Scientist: The target is pyridoxamine 5'-phosphate oxidase: MANSTIRQADILLRECTVMQVATLDIDTGFPNIVSLTPLKSHRSLKEILFYTDRDTTTIHNVLEKPVVAVYCFNELHHSSLLLRAKAVVLTAEEALPSFTENLNSFQKSLQYDRPVIIRCNPLTVKIRYNNDIEFSKLNEI

The starting design is a 66-residue minibinder: NDDDLTDKQRRAFAMFLAEELMEATGGKETPDEFVKLLKKKYSFFTFAPENEKAVRAWVRQQQQQQ

Here is the predicted structure of the unmutated complex.
């Protein structure tokens, strides 16, 4: 039987178009946060694929410490979702055959010189909706 | 979502956000209502007037193809 928190988190995640991705900058001791868009075909509580450029602080941080937080706020519903995830940096070819068919028009327009994928596998989820805060581990889904 | 986006990239991003909202809402809003919802949901992004116009035109086109 599926956990009700996990079902609600999946619903909220499906509405997250732009996500805030936090990484650890071990050189400075401060977190780093950027906005990334996921590949639509891989936006789930099991796996989220983000498209970005290899030559960014985000990628440097993930290579040094392979964990991220992923946050999304939905202003229409006043709801939010927070994931804590393992992360690995993959070339586009390692992540998906024919990955270019999975890019939306915005992602294609970025024309990254060294495109890469961050594969995130969420471990925990915390959601807020209807003035409730709910938490679940994801290793049992 | 970077302030460094070119006009072409800002257009493509606006259209990406519109496509996501269309899927979520089912496309029942008028073009003007749709743009209002779009701007509310993605209030962190500034939609230039020419991009709002492009979204309205696209919404009309999508509704005619149904």
């Amino acid at each position: 039987m599926a956990n009700s928190t996990i079902r609600q988190a999946d619903i909220l995640l499906r509405e997250c178009t732009v996500m805030q991705v936090a990484t650890l900058d071990i050189d400075t001791g401060f977190p780093n946060i950027v906005s990334l868009t996921p590949l639509k075909s891989h936006r789930s509580l099991k796996e989220i694929l983000f498209y970005t450029d290899r030559d960014t602080t985000t990628i440097h941080n993930v290579l040094e410490k392979p964990v991220v937080a992923v946050y999304c706020f939905n202003e229409l519903h006043h709801s939010s979702l927070l994931l804590r995830a393992k992360a690995v940096v993959l070339t586009a070819e390692e992540a998906l055959p024919s990955f270019t068919e999975n890019l939306n028009s915005f992602q294609k327009s970025l024309q990254y010189d060294r495109p890469v994928i961050i594969r995130c596998n969420p471990l925990t989820v915390k959601i807020r909706y209807n003035n409730d805060i709910e938490f679940s581990k994801l290793n049992e889904i | 979502n970077d302030d460094d986006l070119t006009d072409k990239q800002r257009r493509a991003f606006a259209m990406f956000l519109a496509e996501e909202l269309m899927e979520a809402t089912g496309g029942k809003e008028t073009p003007d209502e749709f743009v209002k919802l779009l701007k509310k949901k993605y209030s962190f992004f500034t939609f230039a007037p020419e991009n709002e116009k492009a979204v309205r035109a696209w919404v009309r086109q999508q509704q005619q193809q149904q």

Where do they meet?

Colleague: All structures and outcomes here are computed, not measured. The binder's first helix lies across target T17, V18, T37, N104, F106 and S109, with salt bridges to target K40 and R43. Its second helix and the following loop reach target E15, E75 and L76. Each round alters the parent, the best design so far.

Scientist: What does round 1 try?

Colleague: Q to A at position 9, L to V at 37 and K to V at 40. Binder Q9 hydrogen-bonds to target S109's backbone, while binder L37 grazes target L76 and binder K40 rests against it. The set is expected to hurt. No reliable pose emerges, so the cause is unclear.

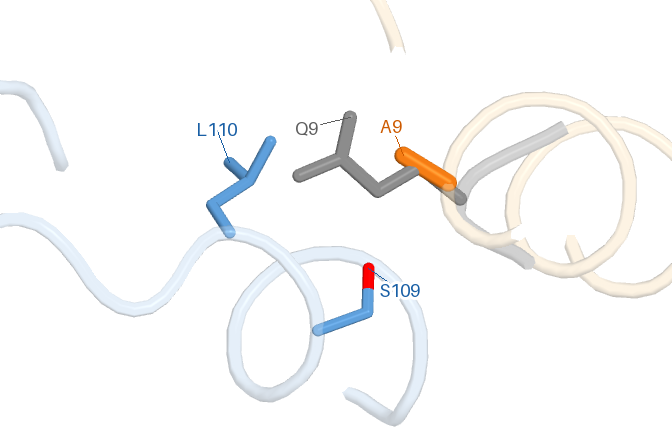
Q to A at position 9 near target S109 and L110, with the old side chain gray, the new orange and target residues blue. Throughout, dashed lines are the polar contacts of just the one model drawn; the text goes by what most predictions agree on, which may be fewer bonds.

Scientist: Round 2?

Colleague: N to D at position 1, E to I at 20 and K to L at 40. The originals respectively brush target V18 and S35, bond with target T17 and R43, and contact target L76. This comes out behind in the prediction, with uncertain placement. Losing the salt bridge to R43 may contribute.

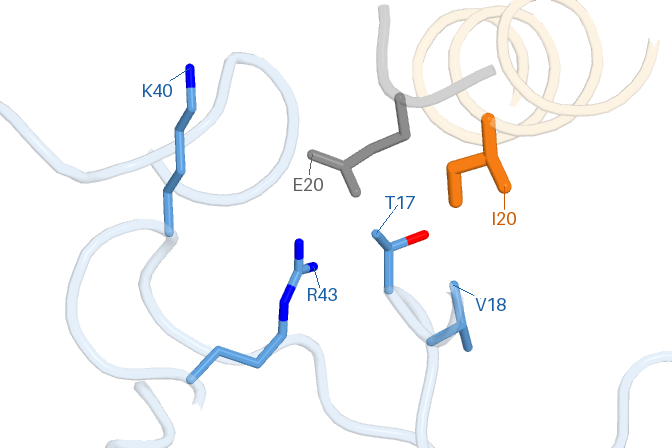
E to I at position 20 near target T17 and R43.

Scientist: Round 3, F to V at position 13?

Colleague: Binder F13 nestles against target V18 and F106. The substitution is expected to hurt badly. There is no dependable pose, but valine is probably too short to span that hydrophobic pair.

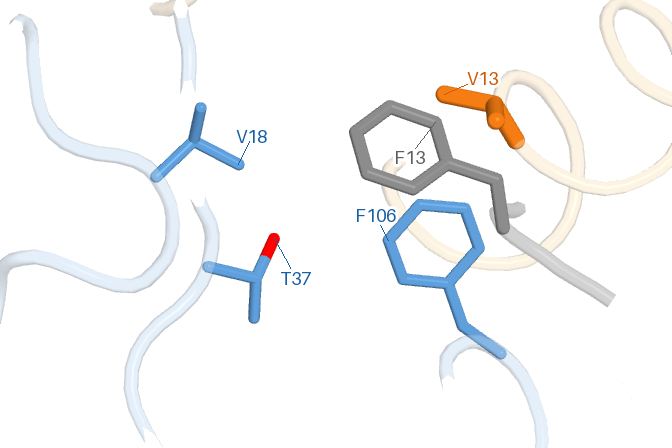
F to V at position 13 near target V18 and F106.

Scientist: Round 4, E to G at position 23 and L to F at 37?

Colleague: Binder E23 pairs with target K40, and binder L37 skims target L76. The variant comes out behind in the prediction, its docking unresolved. Glycine removes a charge and might loosen the helix, though either substitution could be responsible.

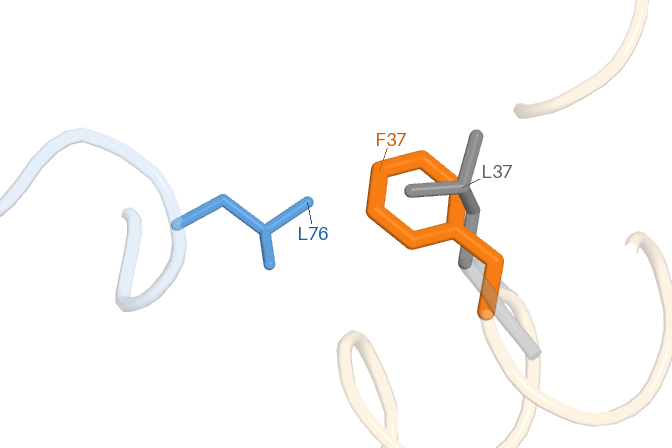
L to F at position 37 near target L76.

Scientist: Round 5, Q to E at position 9 and F to Y at 13?

Colleague: The glutamine meets target S109, the phenylalanine target V18 and F106. Together these are expected to hurt. No clear pose results, but added charge and a hydroxyl may suit those surroundings poorly.

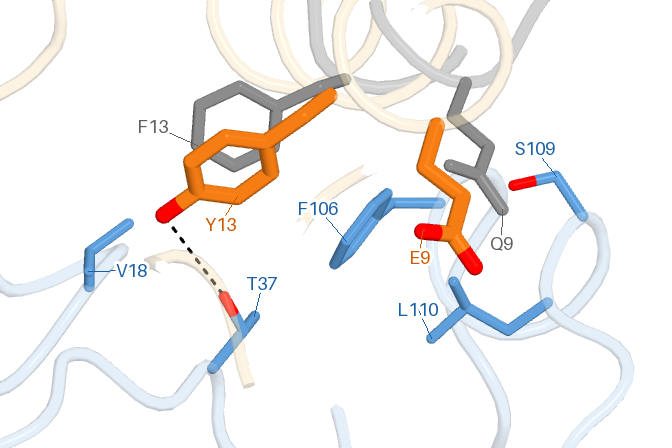
Q to E at position 9 and F to Y at 13 near target V18, F106 and S109.

Scientist: What changes in round 6?

Colleague: Q to W at position 9, F to I at 13 and E to Y at 20, replacing partners of target S109, V18, F106, T17 and R43. It comes out far behind in the prediction and cannot be placed reliably, perhaps because several contacts are disturbed at once.

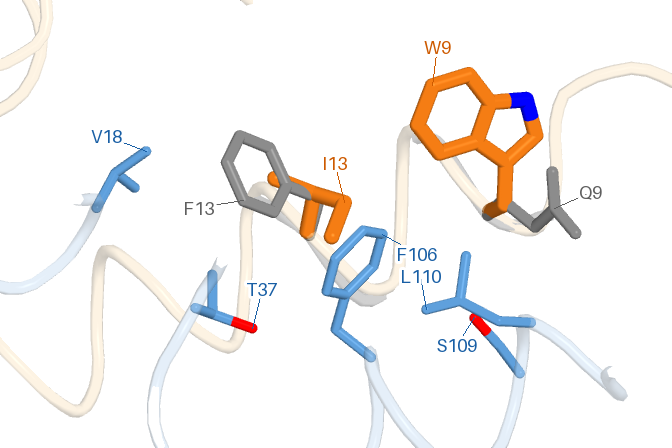
Q to W at position 9 and F to I at 13, overlaid on the parent's pose near target V18, F106 and S109.

Scientist: Round 7, E to Q at position 23 and S to P at 43?

Colleague: Binder E23 pairs with target K40, and binder S43 hydrogen-bonds to target E75. These are expected to hurt. The pose is uncertain, though losing the charge or the hydroxyl could matter.

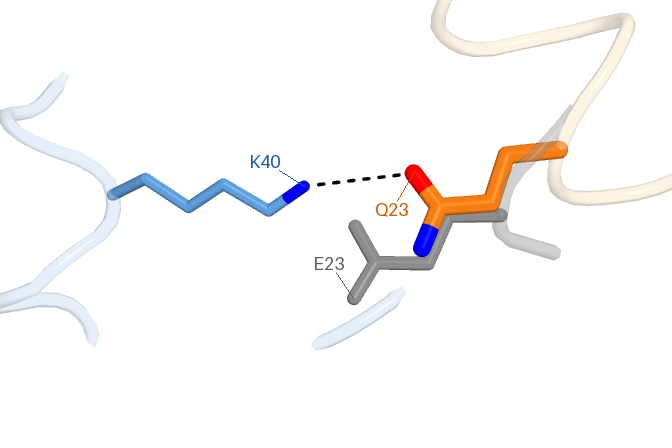
E to Q at position 23 near target K40.

Scientist: Round 8, Q to K at position 9?

Colleague: Replacing this partner of target S109 comes out behind in the prediction. No trustworthy pose appears, but lysine may fail to reproduce the amide's hydrogen bond to the backbone.

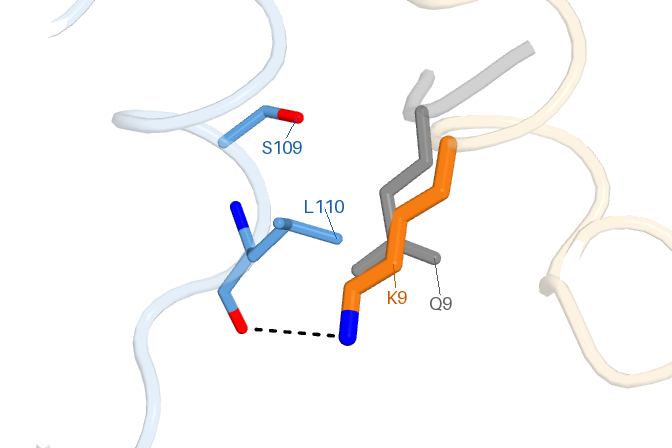
Q to K at position 9 near target S109 and L110.

Scientist: Round 9, F to Y at position 16?

Colleague: Binder F16, in the first helix, sits among target T17, T37, N104 and F106. Tyrosine is expected to help, and this becomes the parent. It keeps those contacts and adds a hydrogen bond to T17's backbone, while binder E20 loses its hydrogen bond to T17. The hydroxyl probably supplies a polar anchor without sacrificing ring packing.

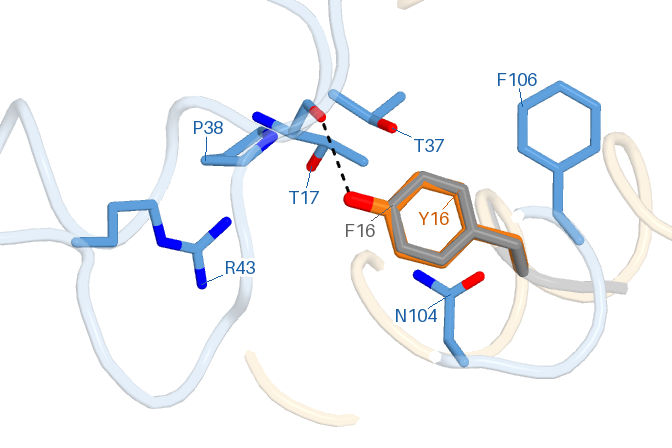
F to Y at position 16 near target T17, T37, N104 and F106.

Scientist: Round 10, L to F at position 37 alone?

Colleague: This second-helix leucine only grazes target L76. Phenylalanine comes out behind in the prediction, without a settled pose. So faint a contact doesn't explain the result.

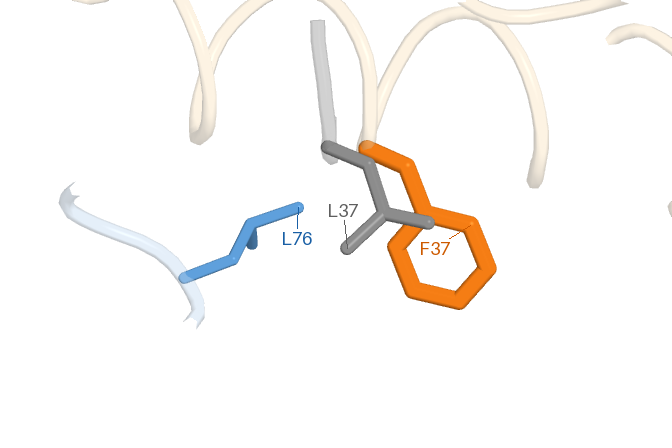
L to F at position 37 beside target L76.

Scientist: Round 11, Y to T at position 16?

Colleague: The tyrosine bonds to target T17's backbone and lies against T37, N104 and F106. Threonine is expected to hurt. It merely brushes target N104, S105 and F106. Binder E20 regains its hydrogen bond to T17, apparently too little to replace the ring.

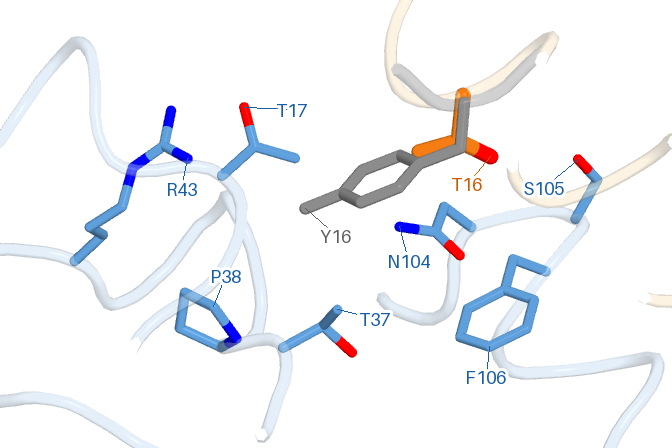
Y to T at position 16 near target T17, N104 and F106.

Scientist: Round 12, L to V at position 17 and L to P at 37?

Colleague: The first leucine lightly touches target T17 and V18, the second target L76. In the prediction, the pair comes out behind. The valine settles against T17 and the proline skims target E75, but binder K40 and K41 leave L76, and binder Y42 loses its hydrogen bond to T17. Proline may distort the second helix.

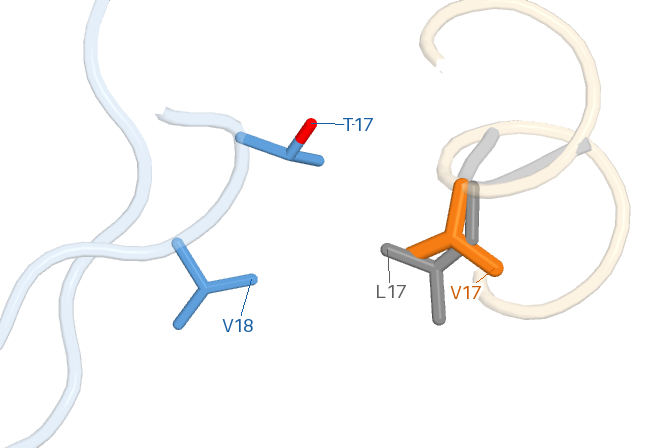
L to V at position 17 near target T17 and V18.

Scientist: Round 13, Q to A at position 9 by itself?

Colleague: The glutamine contacts target S109 and bonds to its backbone. Shortening it is expected to hurt. Alanine scarcely reaches target F106 and S109, a loss that likely outweighs binder E20's restored hydrogen bond to target T17.

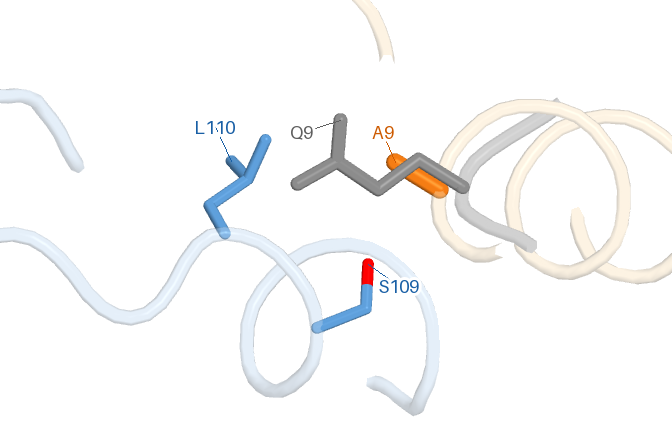
Q to A at position 9 beside target S109 and L110.

Scientist: And round 14?

Colleague: Y to Q at position 16, E to K at 20 and Y to H at 42. All three originals contact target T17, and the glutamate also pairs with target K40 and R43. This comes out far behind in the prediction, with no credible pose. Losing the ring at 16 and facing positive charges with lysine are both plausible causes.

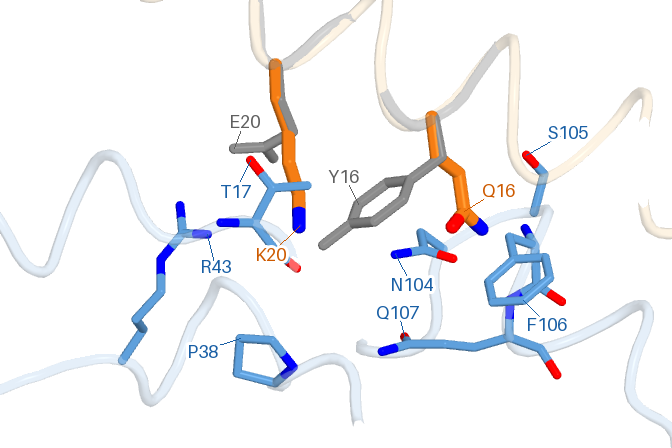
Y to Q at position 16 and E to K at 20, overlaid on the parent's pose near target T17, R43 and F106.

Scientist: Round 15, Y to T at position 16 and E to D at 20?

Colleague: The tyrosine spans target T17, T37, N104 and F106, while the glutamate meets target T17, K40 and R43. The combination is expected to hurt. Aspartate keeps the salt bridges and hydrogen-bonds to T17, but threonine makes only glancing contacts, again suggesting the ring is missed.

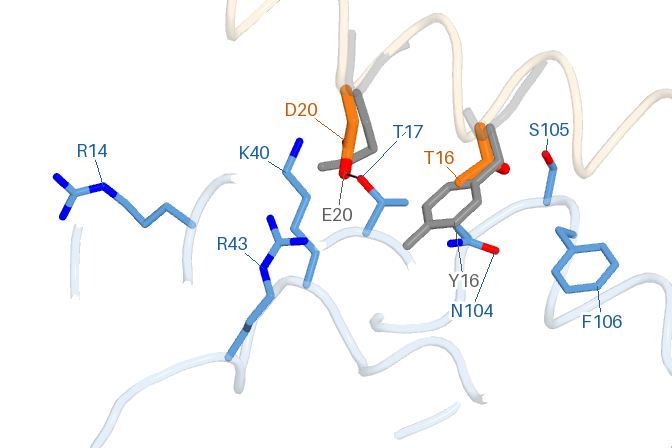
Y to T at position 16 and E to D at 20 near target T17, K40, R43 and F106.

Scientist: Round 16, K to V at position 8 and A to G at 12?

Colleague: In the first helix, binder K8 has no lasting target contact, and binder A12 rests on target F106. The pair comes out far ahead in the prediction and becomes the parent. The valine grazes target S109, and the glycine's backbone hydrogen-bonds to F106's backbone. Binder E19 gains a hydrogen bond to target S105. Binder Q9 reaches target L110 but loses its bond to S109, and binder K40 and K41 release target L76. Removing the methyl probably lets the backbones approach, though two substitutions arrive together.

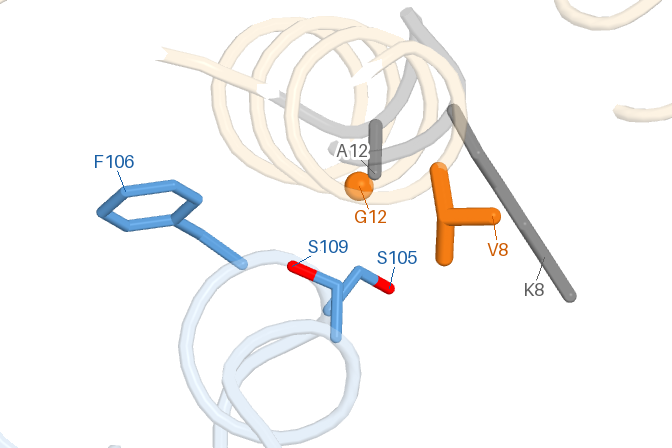
K to V at position 8 and A to G at 12 near target S105, F106 and S109.

Scientist: Round 17, G to A at position 12?

Colleague: The glycine holds that backbone bond with target F106. Restoring alanine is expected to hurt greatly. It rests on F106 again, the earlier contacts with target S109 and L76 return, and the bond to target S105 disappears. Since binder V8 remains, this isolates glycine's contribution. Alanine usually stabilizes helices better, but here its methyl seems to act as a spacer.

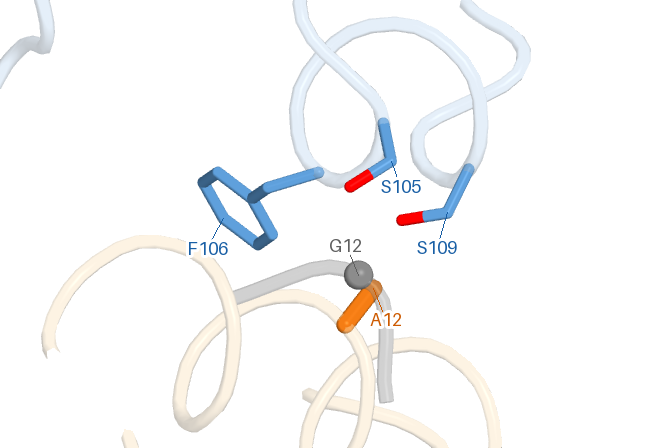
G to A at position 12 near target S105, F106 and S109.

Scientist: What about round 18?

Colleague: E to D at position 23, F to K at 44 and W to Y at 58, in the first helix, a loop and the third helix. None of the originals steadily contacts the target in this parent. The set is expected to help and is carried forward. Only the lysine gains contact, lying against target E75 in a salt bridge. That charge pairing is a likely reason, but it isn't isolated.

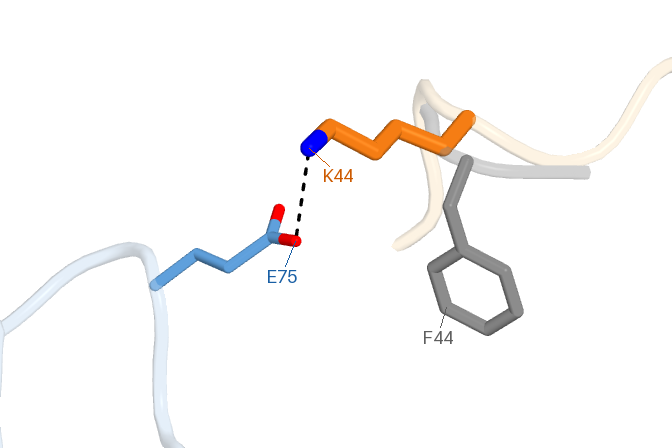
F to K at position 44 near target E75.

Scientist: Round 19, T to P at position 46?

Colleague: This loop threonine has no persistent target contact. The variant comes out about level in the prediction, so the parent stays. Proline makes no steady contact either, which probably explains the tie.

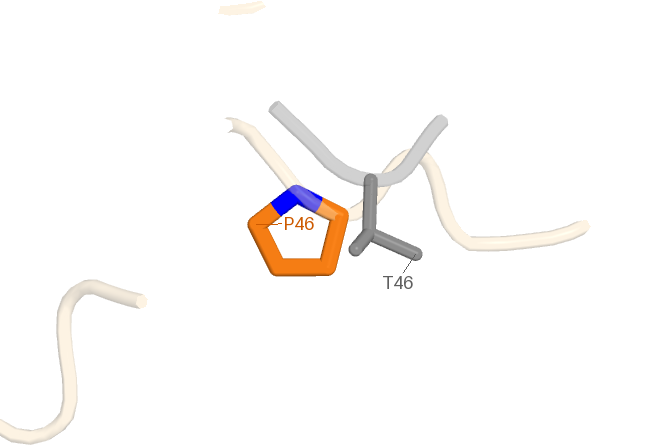
T to P at position 46, with no target residue close enough to draw.

Scientist: Which design is best overall?

Colleague: The one from round 18, which comes out far ahead of the start in the prediction, with a confidently modelled interface. It carries V8, G12, Y16, D23, K44 and Y58: NDDDLTDVQRRGFAMYLAEELMDATGGKETPDEFVKLLKKKYSKFTFAPENEKAVRAYVRQQQQQQ

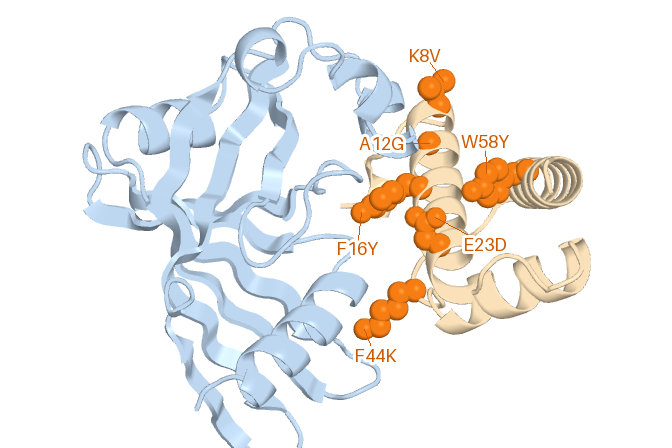
The final complex, with the target pale blue, the binder pale orange and side chains that differ from the start as orange spheres.

Scientist: What does this target want from a binder?

Colleague: The predictions favor a first helix lying close to target F106. That means glycine at 12 for backbone contact, phenylalanine at 13 against target V18 and F106, and tyrosine at 16 to combine packing with a bond to target T17's backbone. Around these, the best model has glutamine at 9 against target S109 and L110, glutamates at 19 and 20 for target S105 and R43, and lysines at 41 and 44 for target E15 and E75, although those charged residues aren't tested singly.

The predictions argue against even a methyl at 12, small side chains at 13 or 16, alanine or lysine at 9, and phenylalanine at 37. Removing the acid at 20 or putting proline at 37 also looks unfavorable, though that evidence comes only from combined substitutions.